# Substitutions in a minibinder against a plasmid pRiA4b ORF-3 family protein

The target is a plasmid pRiA4b ORF-3 family protein from Lactobacillaceae: MAFPIAMEIKVELQDRKPSTWRKLVVPIGLRYDQLHVLIQLSFGWQNMHLYQFYTEKDQDSLIVQEFDPELADNPFHQVSQRIAAESYVYPDLDAGPVVYEYDFGEDWLHKISLEKVLTAEELVHDEVALPSCVRGAGPIRREDSGSENEGNGERRAGYSKKTINAQLDRWSGAGEQMILADDLGLRPEF

The starting binder has 87 residues: MNREPVRYPNVGGYDVTLTPIEEEPDYTVYEVIVVDPDGTISEAEAIVPTKDPNPISYDVESEDPDADLDRLASVADQVVREYMREQ

The predicted pose of the binder on its target:
Amino acid sequence: MAFPIAMEIKVELQDRKPSTWRKLVVPIGLRYDQLHVLIQLSFGWQNMHLYQFYTEKDQDSLIVQEFDPELADNPFHQVSQRIAAESYVYPDLDAGPVVYEYDFGEDWLHKISLEKVLTAEELVHDEVALPSCVRGAGPIRREDSGSENEGNGERRAGYSKKTINAQLDRWSGAGEQMILADDLGLRPEF
Amino acid sequence: MNREPVRYPNVGGYDVTLTPIEEEPDYTVYEVIVVDPDGTISEAEAIVPTKDPNPISYDVESEDPDADLDRLASVADQVVREYMREQ
Repeated sequence: MAFPIAMEIKVELQDRKPSTWRKLVVPIGLRYDQLHVLIQLSFGWQNMHLYQFYTEKDQDSLIVQEFDPELADNPFHQVSQRIAAESYVYPDLDAGPVVYEYDFGEDWLHKISLEKVLTAEELVHDEVALPSCVRGAGPIRREDSGSENEGNGERRAGYSKKTINAQLDRWSGAGEQMILADDLGLRPEF
Repeated sequence: MNREPVRYPNVGGYDVTLTPIEEEPDYTVYEVIVVDPDGTISEAEAIVPTKDPNPISYDVESEDPDADLDRLASVADQVVREYMREQ
């Protein structure tokens, strides 16, 4: 029996032009905190803002960095909160798209959808590293430039799969410690 | 999709070969091999949206680490758009 060990996901930036997306092949056991890091690397961002996820079906089904008891205290509005570092992505993606929201001021929304699942044999046959970016379109955008980021799209050389995959290889080499450390350049150094 | 390579000699001084390599419902991918007069090889992958091919997204690599990637993308763009007109 061929058992899936990976999933191909599409991460597509919403409400911005030109169309900007990445297709990633990631472990099927990926947690949401790990997914946050992979999205940051594939869009060239530096983890400078807060994030959350929620299911597209139920926007009150939140996946958060830390539980917010004030959000939980509203008796007229039921919100569930799962902790990103303790929650797995695949069961939610198998049930429908998930939204990644980064920077609550700029409100960068990404729709995440499951394209397919992959066995170890398929990864070897297709020569796909785990994790990797296998396709993409659209530019790297500066996080704090606002809606005027269209200027960054003037370059004909848009995203760089080679550059993204170099960062994903670095994540892979760091192992589980990568999320507990800022050594991969996800935060500015002062 | 027809995956046969198509050669475009002397595009801005470059010898260019386009190959369709992937077709999806929402985009098509072309491999564009660009060879300069000195024999330096560069590759652009062009991502063309199915509905509106503006803009086309390019991922460019070159054997020359100092290559002008935007110029190479522009050369690839000329060829991709010419190929699309011929279809």

All structures and binding changes here are computed predictions, not measurements.

Trial 1. Carrying I47Y/S57D, the binder is predicted to be far weaker than the starting design, our first baseline. Binder Ile47 lies against target Arg135 and Ala137, while binder Ser57 touches that alanine and hydrogen-bonds to the backbone of target Gly138. The variant cannot be placed reliably, suggesting that this patch tolerates the ring, the charge or both poorly.

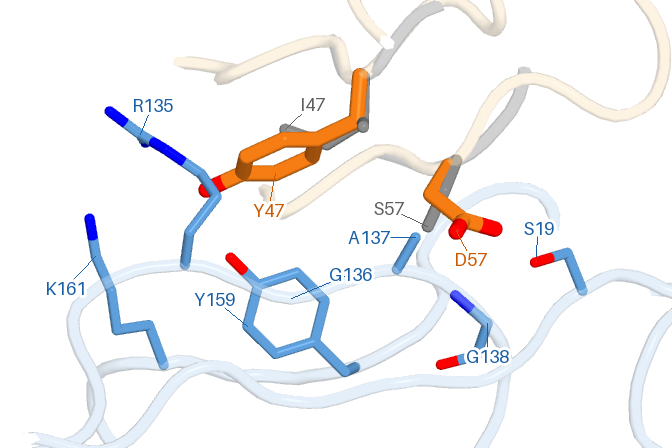
I47Y/S57D laid onto the earlier pose near target Arg135, Ala137 and Gly138, with old side chains gray, new ones orange and target residues blue. Dashes in these pictures mark polar contacts in a single prediction; only those that persist from model to model count as bonds in the text.

Trial 2. With Y58Q/E61D, predicted affinity falls. Binder Tyr58 rests on target Arg156 and pairs backbone to backbone with target Gly158; the glutamine instead hydrogen-bonds to the backbone of target Gly136. Binder Asp61 gains a salt bridge to target Lys162, but binder Pro55 and Ser57 lose their contacts, and the losses apparently outweigh the gains.

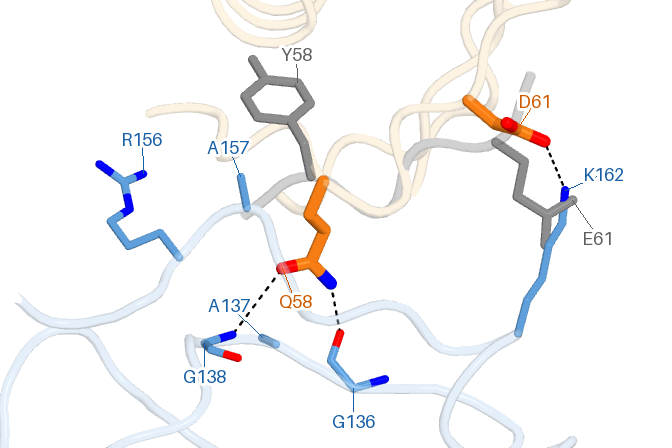
Y58Q/E61D with target Gly136, Arg156 and Lys162.

Trial 3. As for Y58E/E61D, the binder is expected to hold the target far more loosely, and no dependable pose emerges. It differs from the previous variant only at binder position 58, so glutamate seems less welcome there than glutamine, despite the positive target Arg156 nearby.

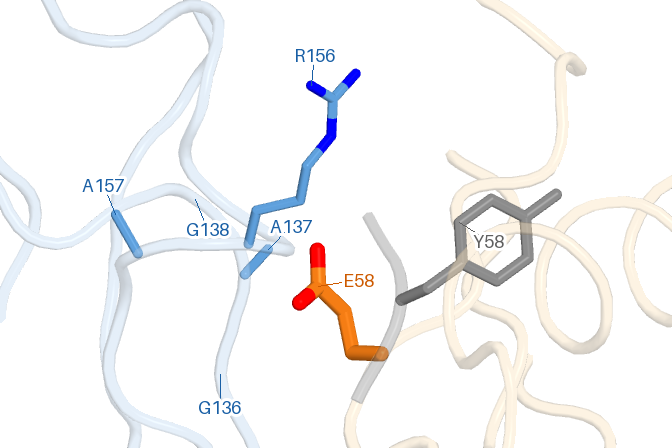
Y58E with target Gly136, Arg156 and Ala157.

Trial 4. Against the baseline, Y58Q/D59G/D70S/A73Y sharply lowers predicted affinity. Besides Tyr58, the binder gives up Asp59, which touches target Tyr159 and hydrogen-bonds to the backbone of target Lys161. In the binder's helix, Ala73 sits against target Arg156 and Ala157, which binder Asp70 only grazes. Glycine may loosen the strand and tyrosine may crowd the helix contact, but the variant's placement is uncertain and no substitution can be singled out.

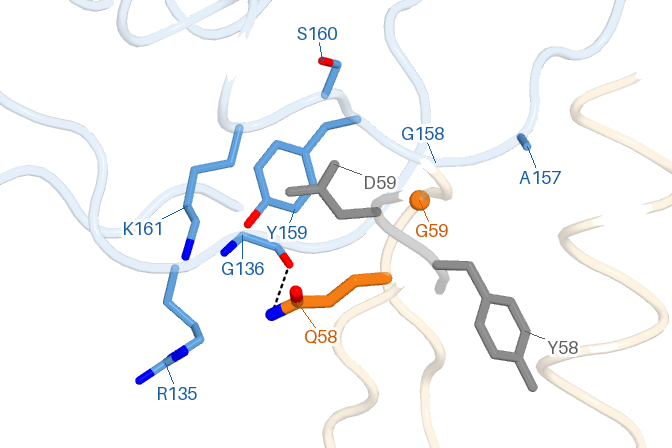
Y58Q/D59G with target Gly158, Tyr159 and Lys161.

Trial 5. For the E45W/E61Y variant, modelled binding is far worse, with no trustworthy pose. Binder Glu45 forms salt bridges with target Arg135 and Lys161, whereas binder Glu61 hardly reaches target Lys162. Trading the two bridges for a bulky indole is the likelier cause.

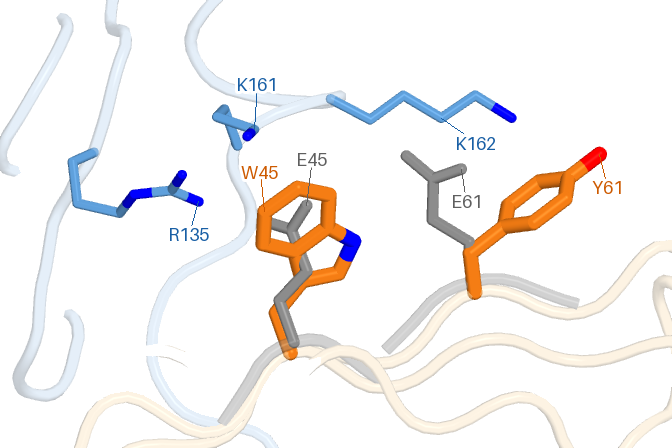
E45W/E61Y laid onto the earlier pose, with target Arg135, Lys161 and Lys162.

Trial 6. Variant G12D/D26S/I47V/L69K is predicted to enhance affinity and becomes the baseline. Binder Val47 keeps target Ala137 but leaves target Arg135, and binder Ser26 only brushes target Lys10, where aspartate made a salt bridge. Binder Asp12 and Lys69 have no lasting contact with the target. The contacts do not explain the gain, so the credit stays with the group.

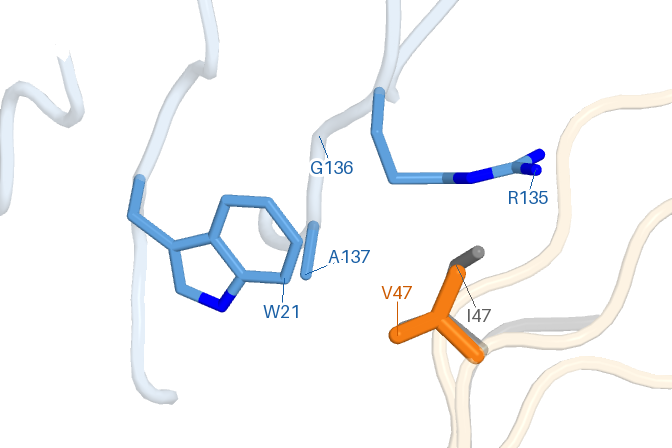
I47V with target Trp21, Arg135 and Ala137.

Trial 7. Carrying E22D/E45D, the binder is computed to be much weaker and has no well-defined position on the target. Both binder glutamates form salt bridges with target Arg135, and Glu45 also reaches target Lys161. Aspartate keeps the charge but is one methylene shorter, so reach probably matters at one or both sites.

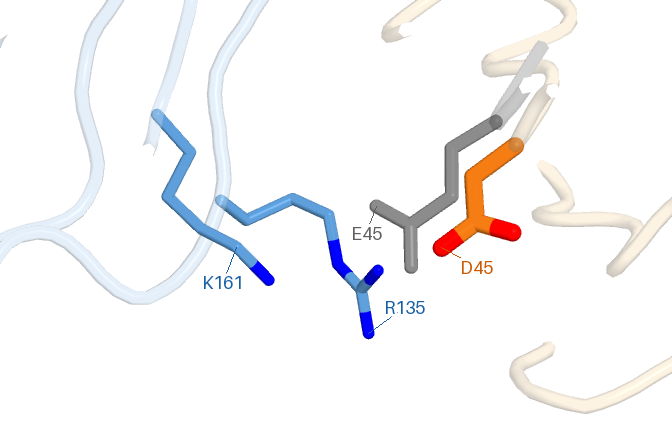
E45D with target Arg135 and Lys161.

Trial 8. With V29E/E45M/S57M/E61G, predicted affinity drops steeply and the pose becomes unreliable. Binder Val29 and Glu45 both engage target Arg135, binder Ser57 bonds to the target backbone, and binder Glu61 leans on target Lys162. Methionine can reproduce neither the glutamate's salt bridges nor the serine's hydroxyl, which may account for part of the loss.

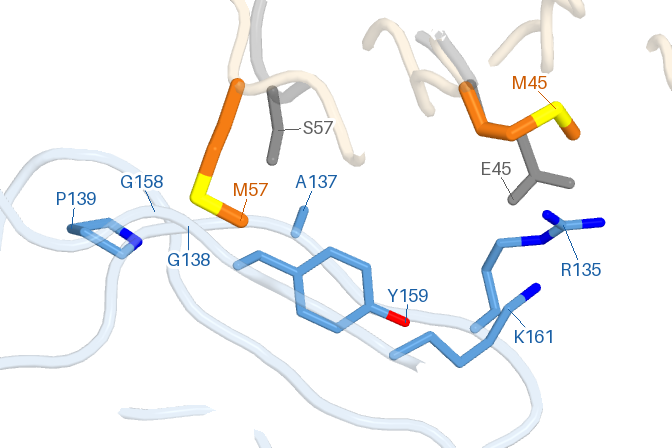
E45M/S57M laid onto the earlier pose, with target Arg135, Gly138 and Lys161.

Trial 9. As for P55E, the binder is expected to hold the target about as well as the baseline does. Pro55, in a binder loop, nestles against target Pro18, which glutamate only skims. That packing seems to contribute little, and the proline stays.

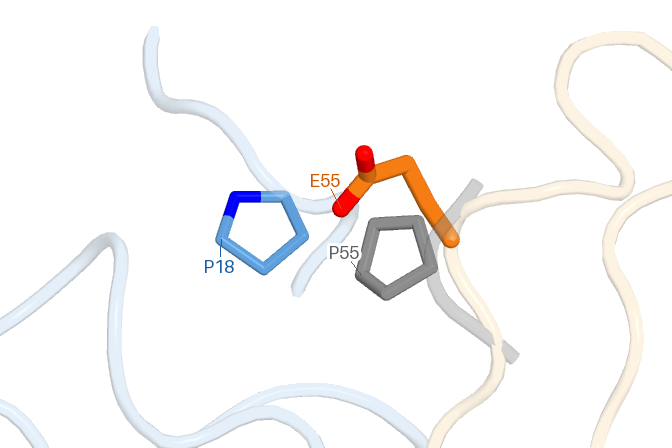
P55E with target Pro18.

Trial 10. Relative to the baseline, Y58M lowers predicted affinity. Binder Tyr58 now makes only glancing contact with target Tyr159, as does methionine, so the contacts offer no explanation. The aromatic ring may instead support the binder's own strand.

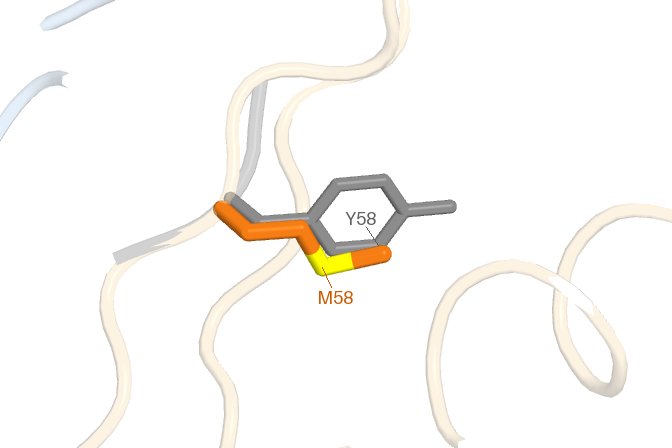
Y58M, with no target residue close enough to be drawn.

Trial 11. For the V29A/E82Q variant, modelled binding improves, and both substitutions are carried forward. Binder Ala29 touches target Arg135 as valine did, while binder position 82 still makes no steady contact. Elsewhere, binder Glu22 gains a salt bridge to target Lys23 and binder Ser26 a hydrogen bond to target Lys10, although binder Glu24 approaches the like-charged target Glu115. The smaller alanine may let the sheet settle closer, but it is not tested alone.

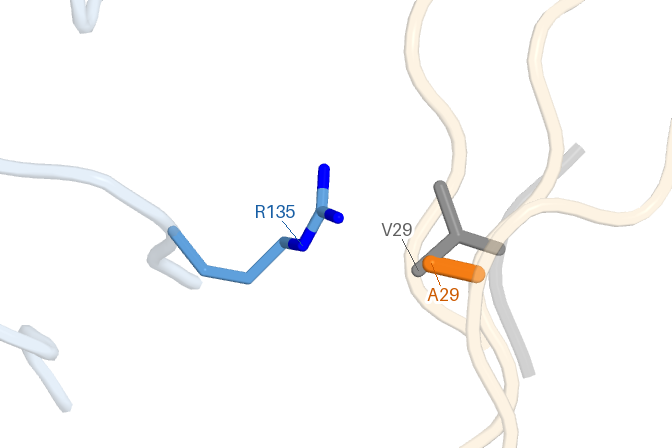
V29A with target Arg135.

Trial 12. Variant E31D/P55D/Y58H/D59N is predicted to lower affinity. Binder Asp55 and His58 add hydrogen bonds to the backbones of target Ser19 and Gly158, respectively, and binder position 31 stays out of contact. Binder Asn59 keeps the bond to target Lys161 but loses target Ser160. Removing a negative charge beside that lysine might be costly; in any case, added hydrogen bonds do not guarantee a gain.

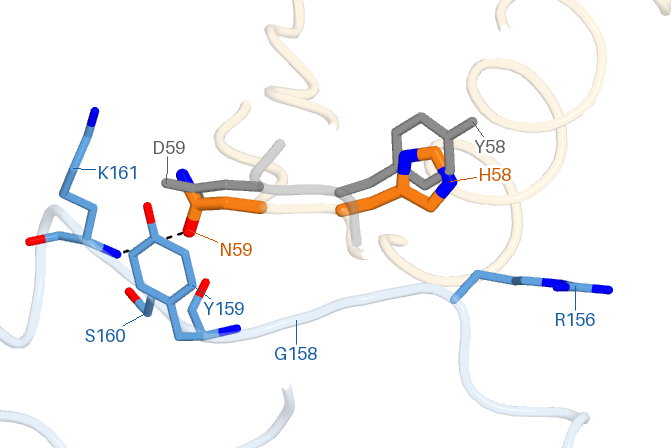
Y58H/D59N with target Gly158, Tyr159, Ser160 and Lys161.

Trial 13. Carrying I56V/D59E, the binder is expected to be far weaker. Binder position 56 has no steady target contact either way. Binder Glu59 retains the backbone hydrogen bond but shifts its packing from target Tyr159 toward Lys161, and binder Val47 loses target Ala137. The longer acid plausibly displaces the sheet, though an effect of Val56 on the binder's fold cannot be excluded.

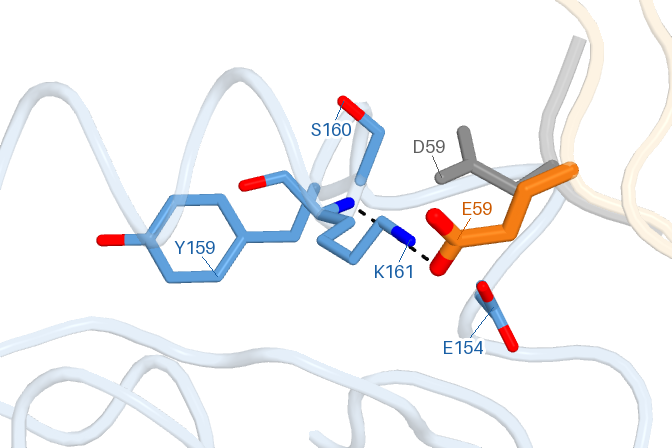
D59E with target Tyr159, Ser160 and Lys161.

Trial 14. With E24W/Y27D, computed affinity falls sharply, leaving no credible pose. Binder Tyr27 lies against target Trp21 and Arg135 and hydrogen-bonds to target Lys23, a combination aspartate is unlikely to manage. Removing binder Glu24 should ease repulsion from target Glu115, but the lost ring or the added tryptophan apparently outweighs any relief.

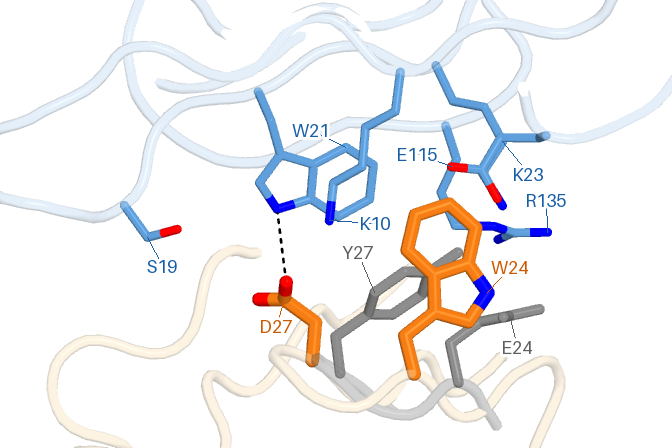
E24W/Y27D with target Trp21, Lys23, Glu115 and Arg135.

Trial 15. As for S26Y/Y27H/A29S/E61P, the binder is predicted to bind far more loosely and cannot be positioned with confidence. All four binder sites touch the target in the baseline. Histidine offers less surface and reach than tyrosine, a bulky residue replaces the serine bonded to target Lys10, and proline tends to disrupt strands. Any of these could contribute.

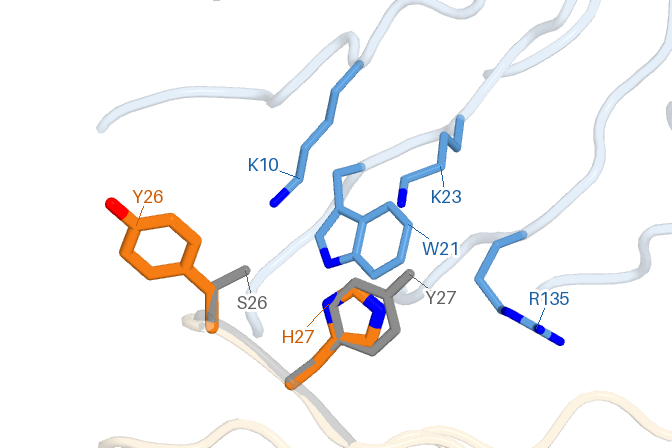
S26Y/Y27H laid onto the earlier pose, with target Lys10, Trp21, Lys23 and Arg135.

Trial 16. Against the baseline, P49N raises predicted affinity and is kept. Binder Pro49 has no lasting target contact, whereas asparagine hydrogen-bonds to target Trp21. Binder Asp52 also gains hydrogen bonds to the side chain and backbone of target Ser19. The gain belongs to this one substitution, perhaps because it both supplies a polar group and frees the following loop.

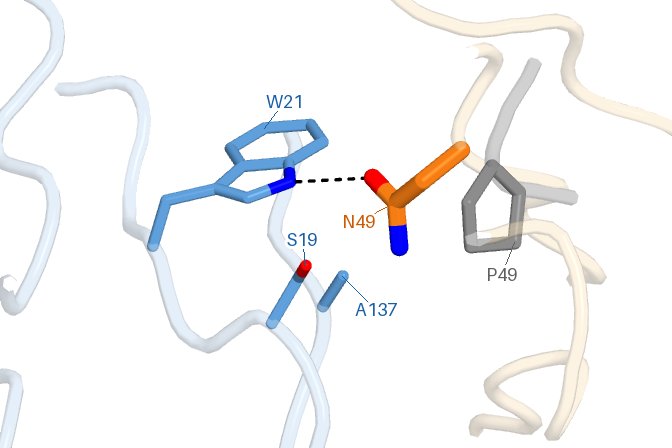
P49N with target Ser19, Trp21 and Ala137.

The best design carries G12D/D26S/V29A/I47V/P49N/L69K/E82Q, has a confidently modelled interface and is predicted to bind far better than the start: MNREPVRYPNVDGYDVTLTPIEEEPSYTAYEVIVVDPDGTISEAEAVVNTKDPNPISYDVESEDPDADKDRLASVADQVVRQYMREQ

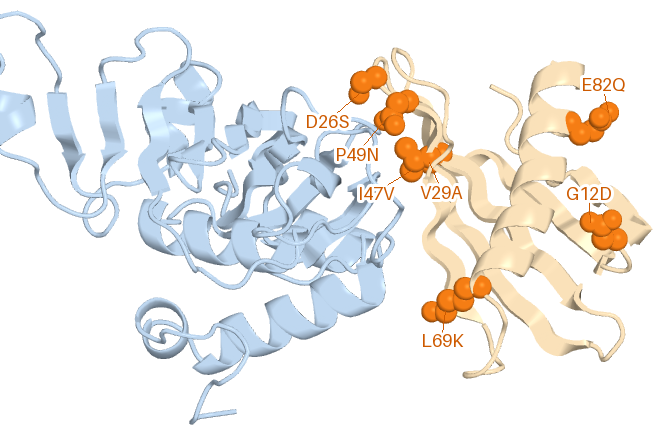
The final complex, with the target pale blue, the binder pale orange and side chains that differ from the start as orange spheres.

The predictions favor a binder sheet built around target Arg135, with full-length glutamates at binder positions 22 and 45 for salt bridges and tyrosine at 27 reaching target Trp21 and Lys23 as well. Beside target Arg135, Ala137 and Gly138 they favor compact binder residues: Ala29, Val47 and Ser57. Binder Asp59 suits the target stretch from Tyr159 to Lys161, and binder Tyr58 is worth keeping despite its slight contact. At the rim, polar binder residues Ser26, Asn49 and Asp52 hydrogen-bond to target Lys10, Trp21 and Ser19, respectively, while binder position 55 tolerates glutamate.

The predictions argue against shortening or removing the bridging glutamates, replacing the tyrosines at binder positions 27 and 58, altering binder Asp59, or adding bulk at the compact sites. Most of these preferences rest on grouped substitutions; only those at binder positions 49, 55 and 58 have single substitutions behind them.